Mutating a helical minibinder against a DUF3347 domain-containing protein

The target is a DUF3347 domain-containing protein, possibly just one domain of it, with this sequence: MQGKKYIGLMAVAFTALVACNSNKQSTETKDTTVVAADTSLVSSLAFQDEKLQNIYAAYIKLKDQLVATKLETAKPAATELATALKGFEGCENAAAIAGKIAEAKDIKAQRAAFTDLNVEIIPVFKHAALTSGTIYVQHCPMANNGDGGDWLSSEKKIQNPYYGDEMMECGRVAEEIVAK

Its binding site is built mostly from loops and is met by two helices of a 72-residue minibinder, which starts as: AKAKSKKAIKKLIKQMAKFLKKYAKEMAEAQKKPKGGKKGKKKLKKKLKQLEEDFEMMLKQLDKLKKKLQKN

Modelled complex:
Amino acid sequence: MQGKKYIGLMAVAFTALVACNSNKQSTETKDTTVVAADTSLVSSLAFQDEKLQNIYAAYIKLKDQLVATKLETAKPAATELATALKGFEGCENAAAIAGKIAEAKDIKAQRAAFTDLNVEIIPVFKHAALTSGTIYVQHCPMANNGDGGDWLSSEKKIQNPYYGDEMMECGRVAEEIVAK
Amino acid sequence: AKAKSKKAIKKLIKQMAKFLKKYAKEMAEAQKKPKGGKKGKKKLKKKLKQLEEDFEMMLKQLDKLKKKLQKN
């Protein structure tokens, strides 16, 4: 019983393709796999308040669009974040700023508002009752014409949302928010 | 597309060089201005460490930008 026969590997890859084709609507419409991946990121992170898990997941989706310099896909991510923030008492200003990101006409305006969003949202997560995992507060000193810019990440690796590919690795871990 | 990218990289290198000079000045000034006894020295040491880390990171980014310019 040797696992070195390449026929088995090709059959597995072929089966994966067929599975995608035969269940296109479930995979595409619900995107439960993407929600489960966000839930996996959240399950490495747990908060006593489930609303914070939803806010964090939506925040990371938005941040990743800005890392990728994706103006149009950042808009629905920002809308999702605004909705999640409206459901959390005391985050009305942050929700309004997320709405500005959703309405912004270019990536520069989105990133400017993202700076303001982080001023409001980072203290929320610093004072949150994180029960599992670690959140990294990251900082790029070049952002905002040298005033600096912060953001949150689930990973130590620097992927810069203010510069994207222009300076992807501009940053450092400034703080760690650890579970208690 | 490459011509636009090369121009954008040159502009960013120029901005970074300007910012690195500002940071070097801030580090030099921080070393000259110890404030108050033990608390002041601890705060200064923390600030200098932070400035040095930021400076080192930016030097690495400058090197990467120069390499991108050579490839383009």

The site offers nonpolar surface at P141, M142, M167 and C170, alongside the acidic D165, E166 and E169 and a basic R172 on a strand. Throughout, residues numbered above 100 are the target's and the rest are the binder's. All structures here are computed, and every statement about binding is a prediction drawn from scoring a modeled interface, with nothing measured.

At the start, the binder's first helix lays L12, M16 and F19 on the site. The second adds the nonpolar M57, M58 and L65 and the polar Q50, D54, Q61, K64 and K68. Each variant is made from the running best, initially this design, and compared with it.

The first variant, L12→H, comes out behind in the prediction. Histidine keeps leucine's contacts with Y163, E166 and M167 and adds a hydrogen bond to E166, but M16 loses touch with M167 and Q50 with R172. The new bond may not repay the lost packing and the cost of partly burying a polar ring.

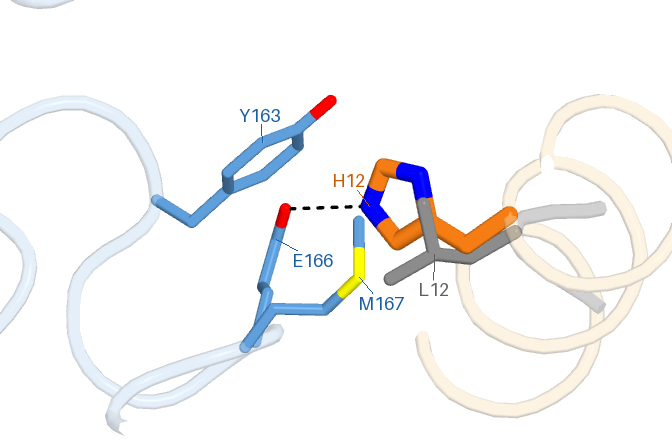
L12→H beside target Y163, E166 and M167, with the old side chain gray, the new one orange and the target residues blue. Each close-up shows one of several predicted models, with close polar atoms joined by dashes; the text goes by what most predictions agree on, which may be fewer bonds.

K10→R/K71→A leaves predicted binding about the same. Neither position, one on each helix, has a steady contact with the target before or after, so the interface has little to gain or lose.

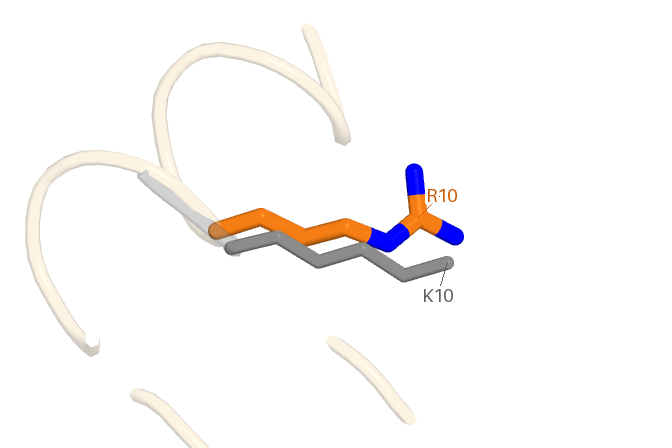
K10→R, with no target residue close enough to be drawn.

M57→Q is expected to hurt. Methionine rests on P141 and C170, whereas glutamine lies against G171 and hydrogen bonds to the backbone of E169 and G171. The contacts of Q50 with R172 and K68 with D165 also disappear. This spot seems to value nonpolar packing above added hydrogen bonds.

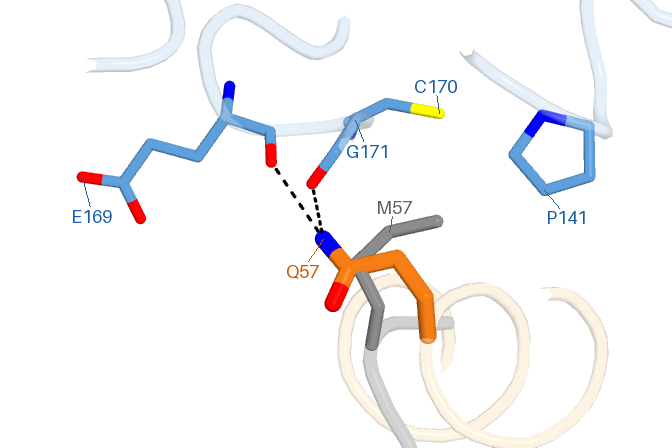
M57→Q with target P141, E169, C170 and G171.

Q50→A/K68→R comes out ahead in the prediction and becomes the running best. Alanine largely gives up glutamine's contact with R172, and E53, a helical turn away, now packs against that arginine and forms a salt bridge with it. Farther along the helix, R68 hydrogen bonds to the backbone of E166, where lysine reached that of D165. The new charge pair is a plausible source of the gain, but neither mutation is tested alone.

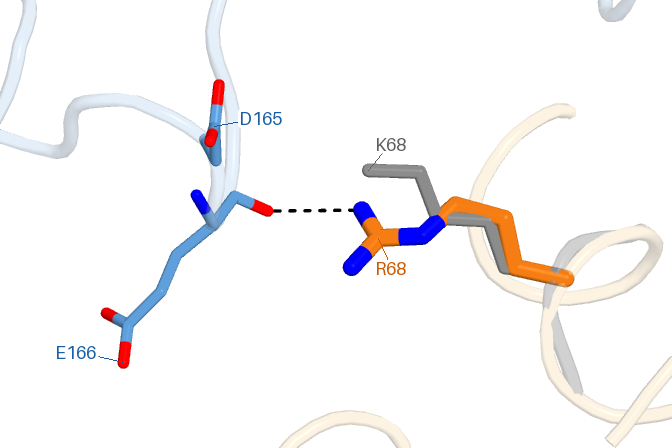
K68→R with target D165 and E166, the old binder laid onto the new pose.

With M57→V, predicted binding is stronger, and the mutation is carried forward. The binder shifts, and valine keeps methionine's contacts with P141, C170 and G171 while also reaching R172. Unlike glutamine it preserves the position's nonpolar character, and its compact shape may let the helix settle more snugly.

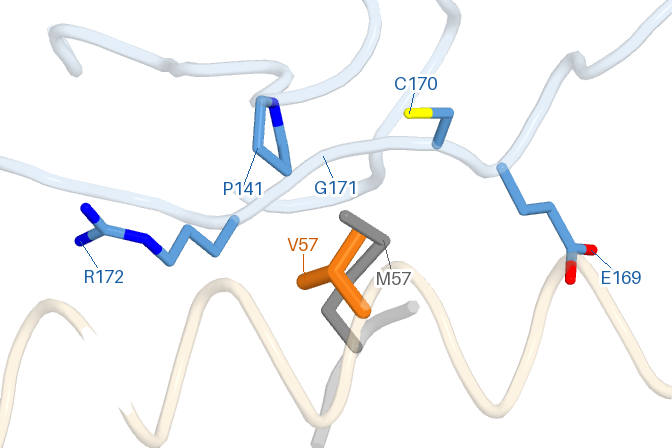
M57→V with target P141, E169, C170, G171 and R172.

M16→A/Y23→H is level by the score and is not kept. Alanine only grazes M142, which methionine packed against, and histidine loses tyrosine's faint contact with P141. As the binder moves, L12 picks up Y163 and F19 trades N145 for P141, so the gains and losses may cancel.

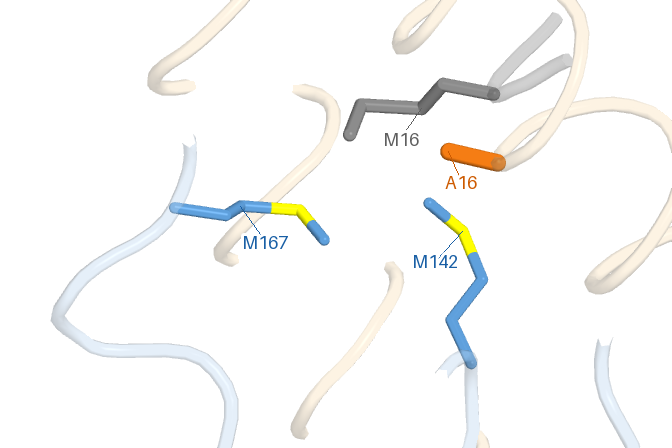
M16→A with target M142 and M167.

L12→A/V57→F falls far behind in the prediction. The binder cannot be placed reliably on the target, so there are no new contacts to read. Alanine removes most of the side chain that covered M167, and phenylalanine may be too large for valine's seat on P141, C170, G171 and R172. Either or both could be responsible.

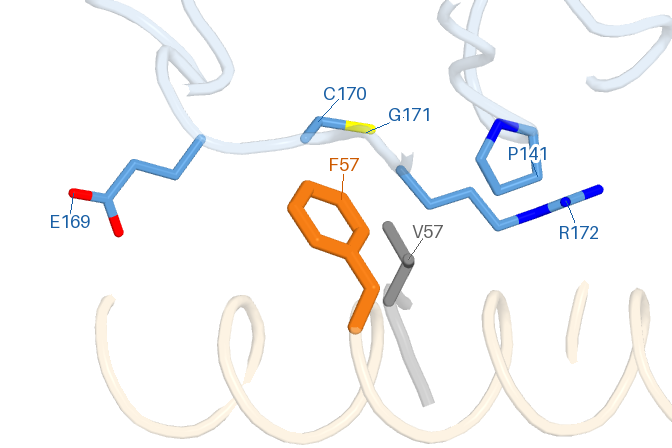
V57→F with target P141, E169, C170, G171 and R172, the variant laid onto the earlier design's pose.

Predicted binding is much weaker with L12→D. Leucine's packing against M167 gives way to a negative charge close to the negative E166. The binder shifts and L65 also loses M167. Charge repulsion and the uncovering of that methionine probably act together.

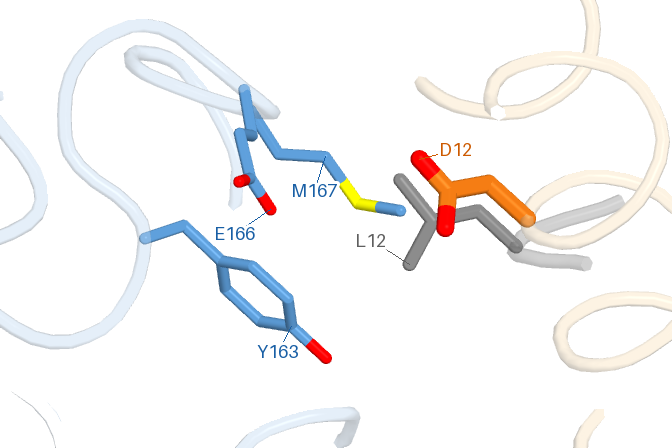
L12→D with target Y163, E166 and M167.

K18→R makes no real difference to the prediction. This first-helix lysine has no lasting partner on the target, and arginine keeps the same charge while only brushing N145.

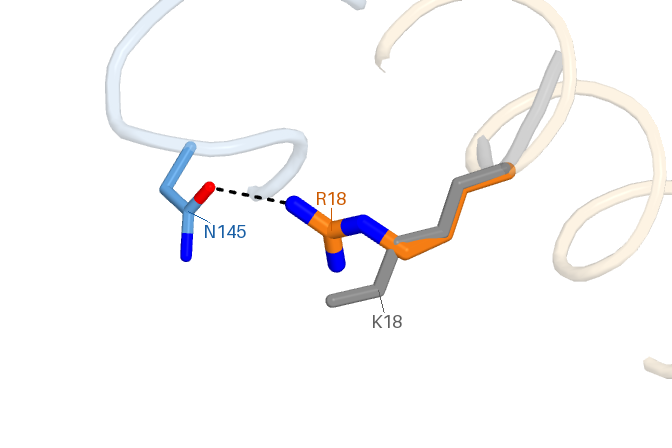
K18→R with target N145, the old binder laid onto the new pose.

L65→I is inferior by the score. Leucine sits against M167, but isoleucine makes no steady contact, and the binder moves. The two are equal in size and both nonpolar, so shape is the likely cause: isoleucine branches nearer the backbone and carries less bulk at its tip.

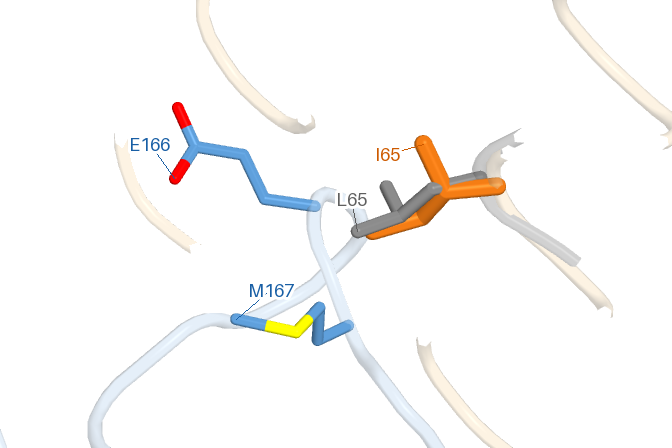
L65→I with target E166 and M167.

L65→Y/R68→E is expected to hurt. Tyrosine still reaches M167, but glutamate loses arginine's hydrogen bond to the E166 backbone and brings a negative charge toward an acidic loop. In the shifted pose, L12, Q15 and Q61 engage M142 in place of M16 and F19, and F19 also leaves N145. The effects of the larger ring and the reversed charge cannot be separated.

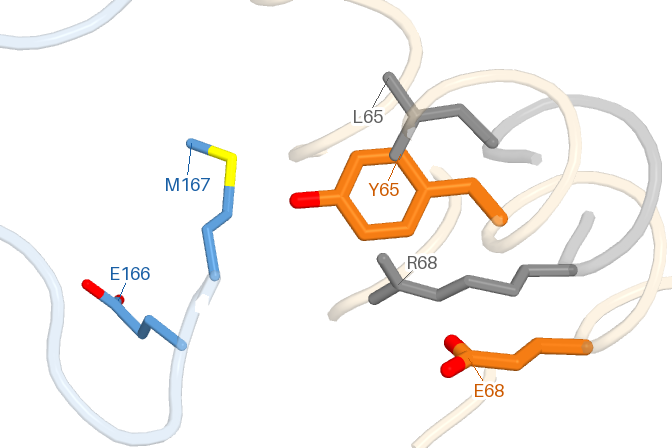
L65→Y/R68→E with target E166 and M167, the old binder laid onto the new pose.

M16→A/M58→L is superior by the score and becomes the running best. The binder shifts, with A16 packing against M142 and L58 against P141 and M142, as the methionines did, while Q61 stops packing against E169. Shorter, less flexible side chains may cover the same surface at a lower cost in lost motion. M16→A brought no gain when paired with Y23→H, which hints at a role for L58, but no variant isolates it.

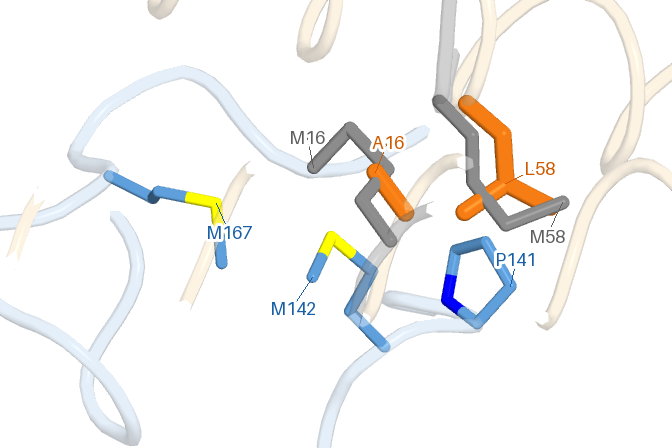
M16→A/M58→L with target P141, M142 and M167.

L12→H/Q61→V comes out even in the prediction and is not carried forward. Histidine retains M167, adds Y163 and hydrogen bonds to E166. Valine keeps C170 and exchanges glutamine's hydrogen bond to the E169 backbone for packing against M167 and E169. K60 now bonds to that backbone, while K64 touches E169 without its salt bridge. These exchanges appear to balance.

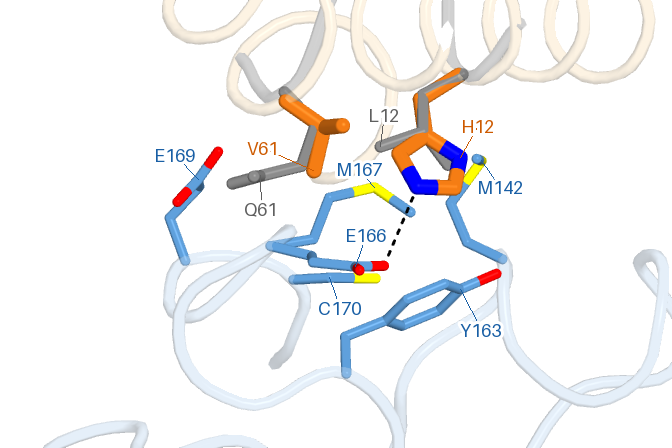
L12→H/Q61→V with target M142, Y163, E166, M167, E169 and C170.

For K6→I/L12→H, predicted binding is far weaker. Position 6 stays clear of the target, and histidine again contacts Y163, E166 and M167. Q15 gains contacts with N145 and Y163, and K18 pairs with D147, but F19 comes away from M142, N145 and G146. Losing that aromatic packing may outweigh the polar gains. Since H12 has the same contacts as in the previous variant, they cannot alone explain the size of the drop, and the accompanying mutation seems to matter.

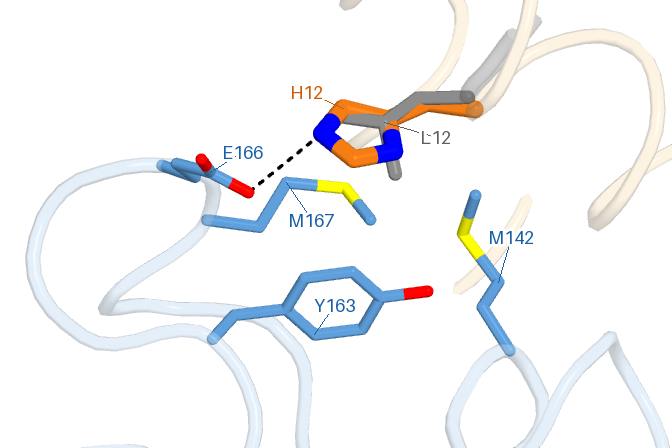
L12→H with target M142, Y163, E166 and M167, the old binder laid onto the new pose.

Q15→N comes out behind in the prediction. From the first helix, glutamine lightly touches M142, N145 and Y163, while the shorter asparagine skims only M142. Reach may matter here, though such faint contacts do not fully explain the loss.

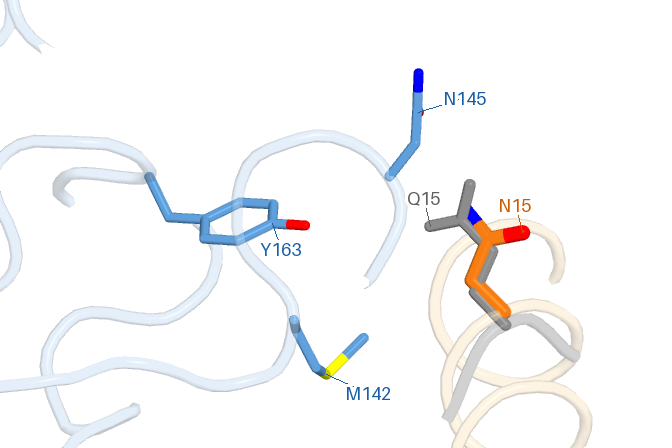
Q15→N with target M142, N145 and Y163.

Q70→A is expected neither to help nor to hurt. The position lies near the end of the second helix, and neither side chain holds a contact with the target.

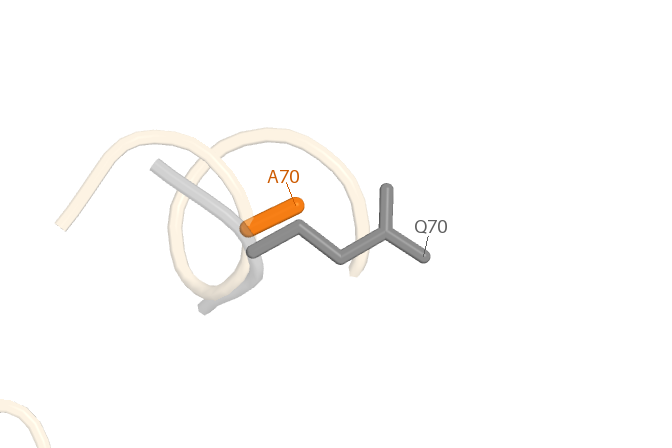
Q70→A, with no target residue near enough to be drawn.

Q61→V on its own ties with the running best by the score and is not kept. Valine again packs against M167, E169 and C170, at the price of the hydrogen bond to the E169 backbone and the salt bridge between K64 and E169. The added nonpolar contact seems to be worth about as much as the polar bonds it displaces.

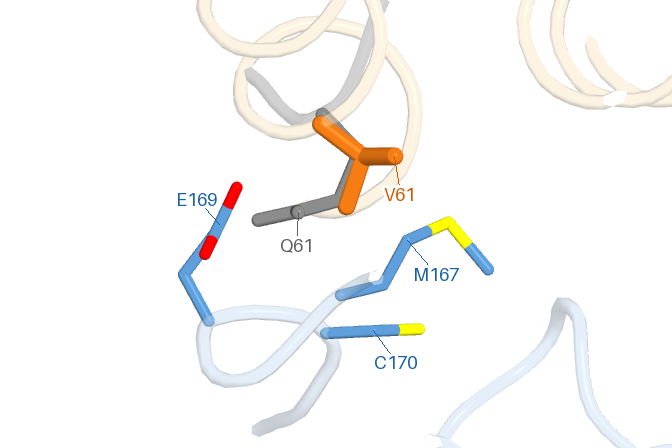
Q61→V with target M167, E169 and C170.

With A8→T, predicted binding is essentially unchanged. Threonine reaches from the first helix to E166, where alanine had no steady contact, but this touch at the rim apparently adds little.

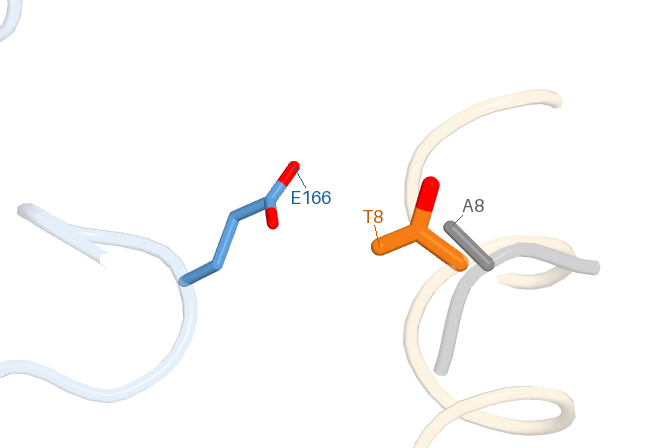
A8→T with target E166.

The best design overall carries M16→A/Q50→A/M57→V/M58→L/K68→R. It comes out far ahead of the starting design in the prediction, and its interface is modeled with confidence. Its sequence is: AKAKSKKAIKKLIKQAAKFLKKYAKEMAEAQKKPKGGKKGKKKLKKKLKALEEDFEVLLKQLDKLKKRLQKN

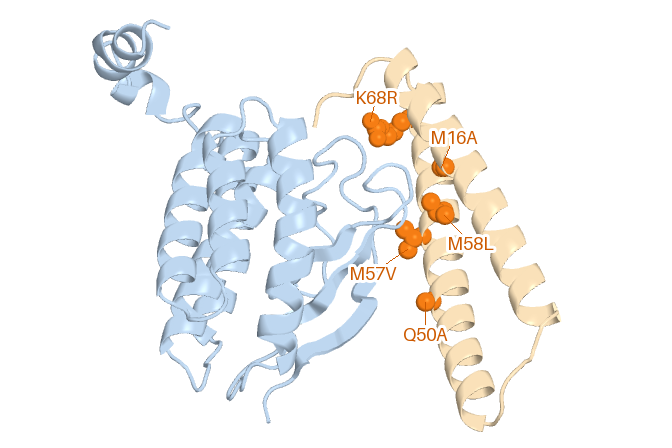
The whole final complex, with the target pale blue, the binder pale orange and the side chains that differ from the start as orange spheres.

Against this target, the predictions favor a compact nonpolar core: valine at 57 against P141, C170, G171 and R172, and leucine at 58 together with alanine at 16 over the patch formed by P141 and M142. They favor leucines at 12 and 65 to cover M167, and the best design keeps the ring of F19 on M142, N145 and G146. Around that core, its polar residues complement the target. The acidic E53 and D54 pair with R172, K64 pairs with E169, and R68 bonds to the E166 backbone. Position 61 accepts glutamine or valine, while position 15 does better with glutamine than asparagine.

The predictions disfavor a negative charge at 12 beside E166, glutamine at 57 and isoleucine at 65. Histidine at 12 breaks even at best, despite its hydrogen bond. L12→A/V57→F and L65→Y/R68→E are disfavored as pairs, and mutations confined to the rim or to positions away from the target, such as 8, 10, 18, 70 and 71, offer little predicted gain.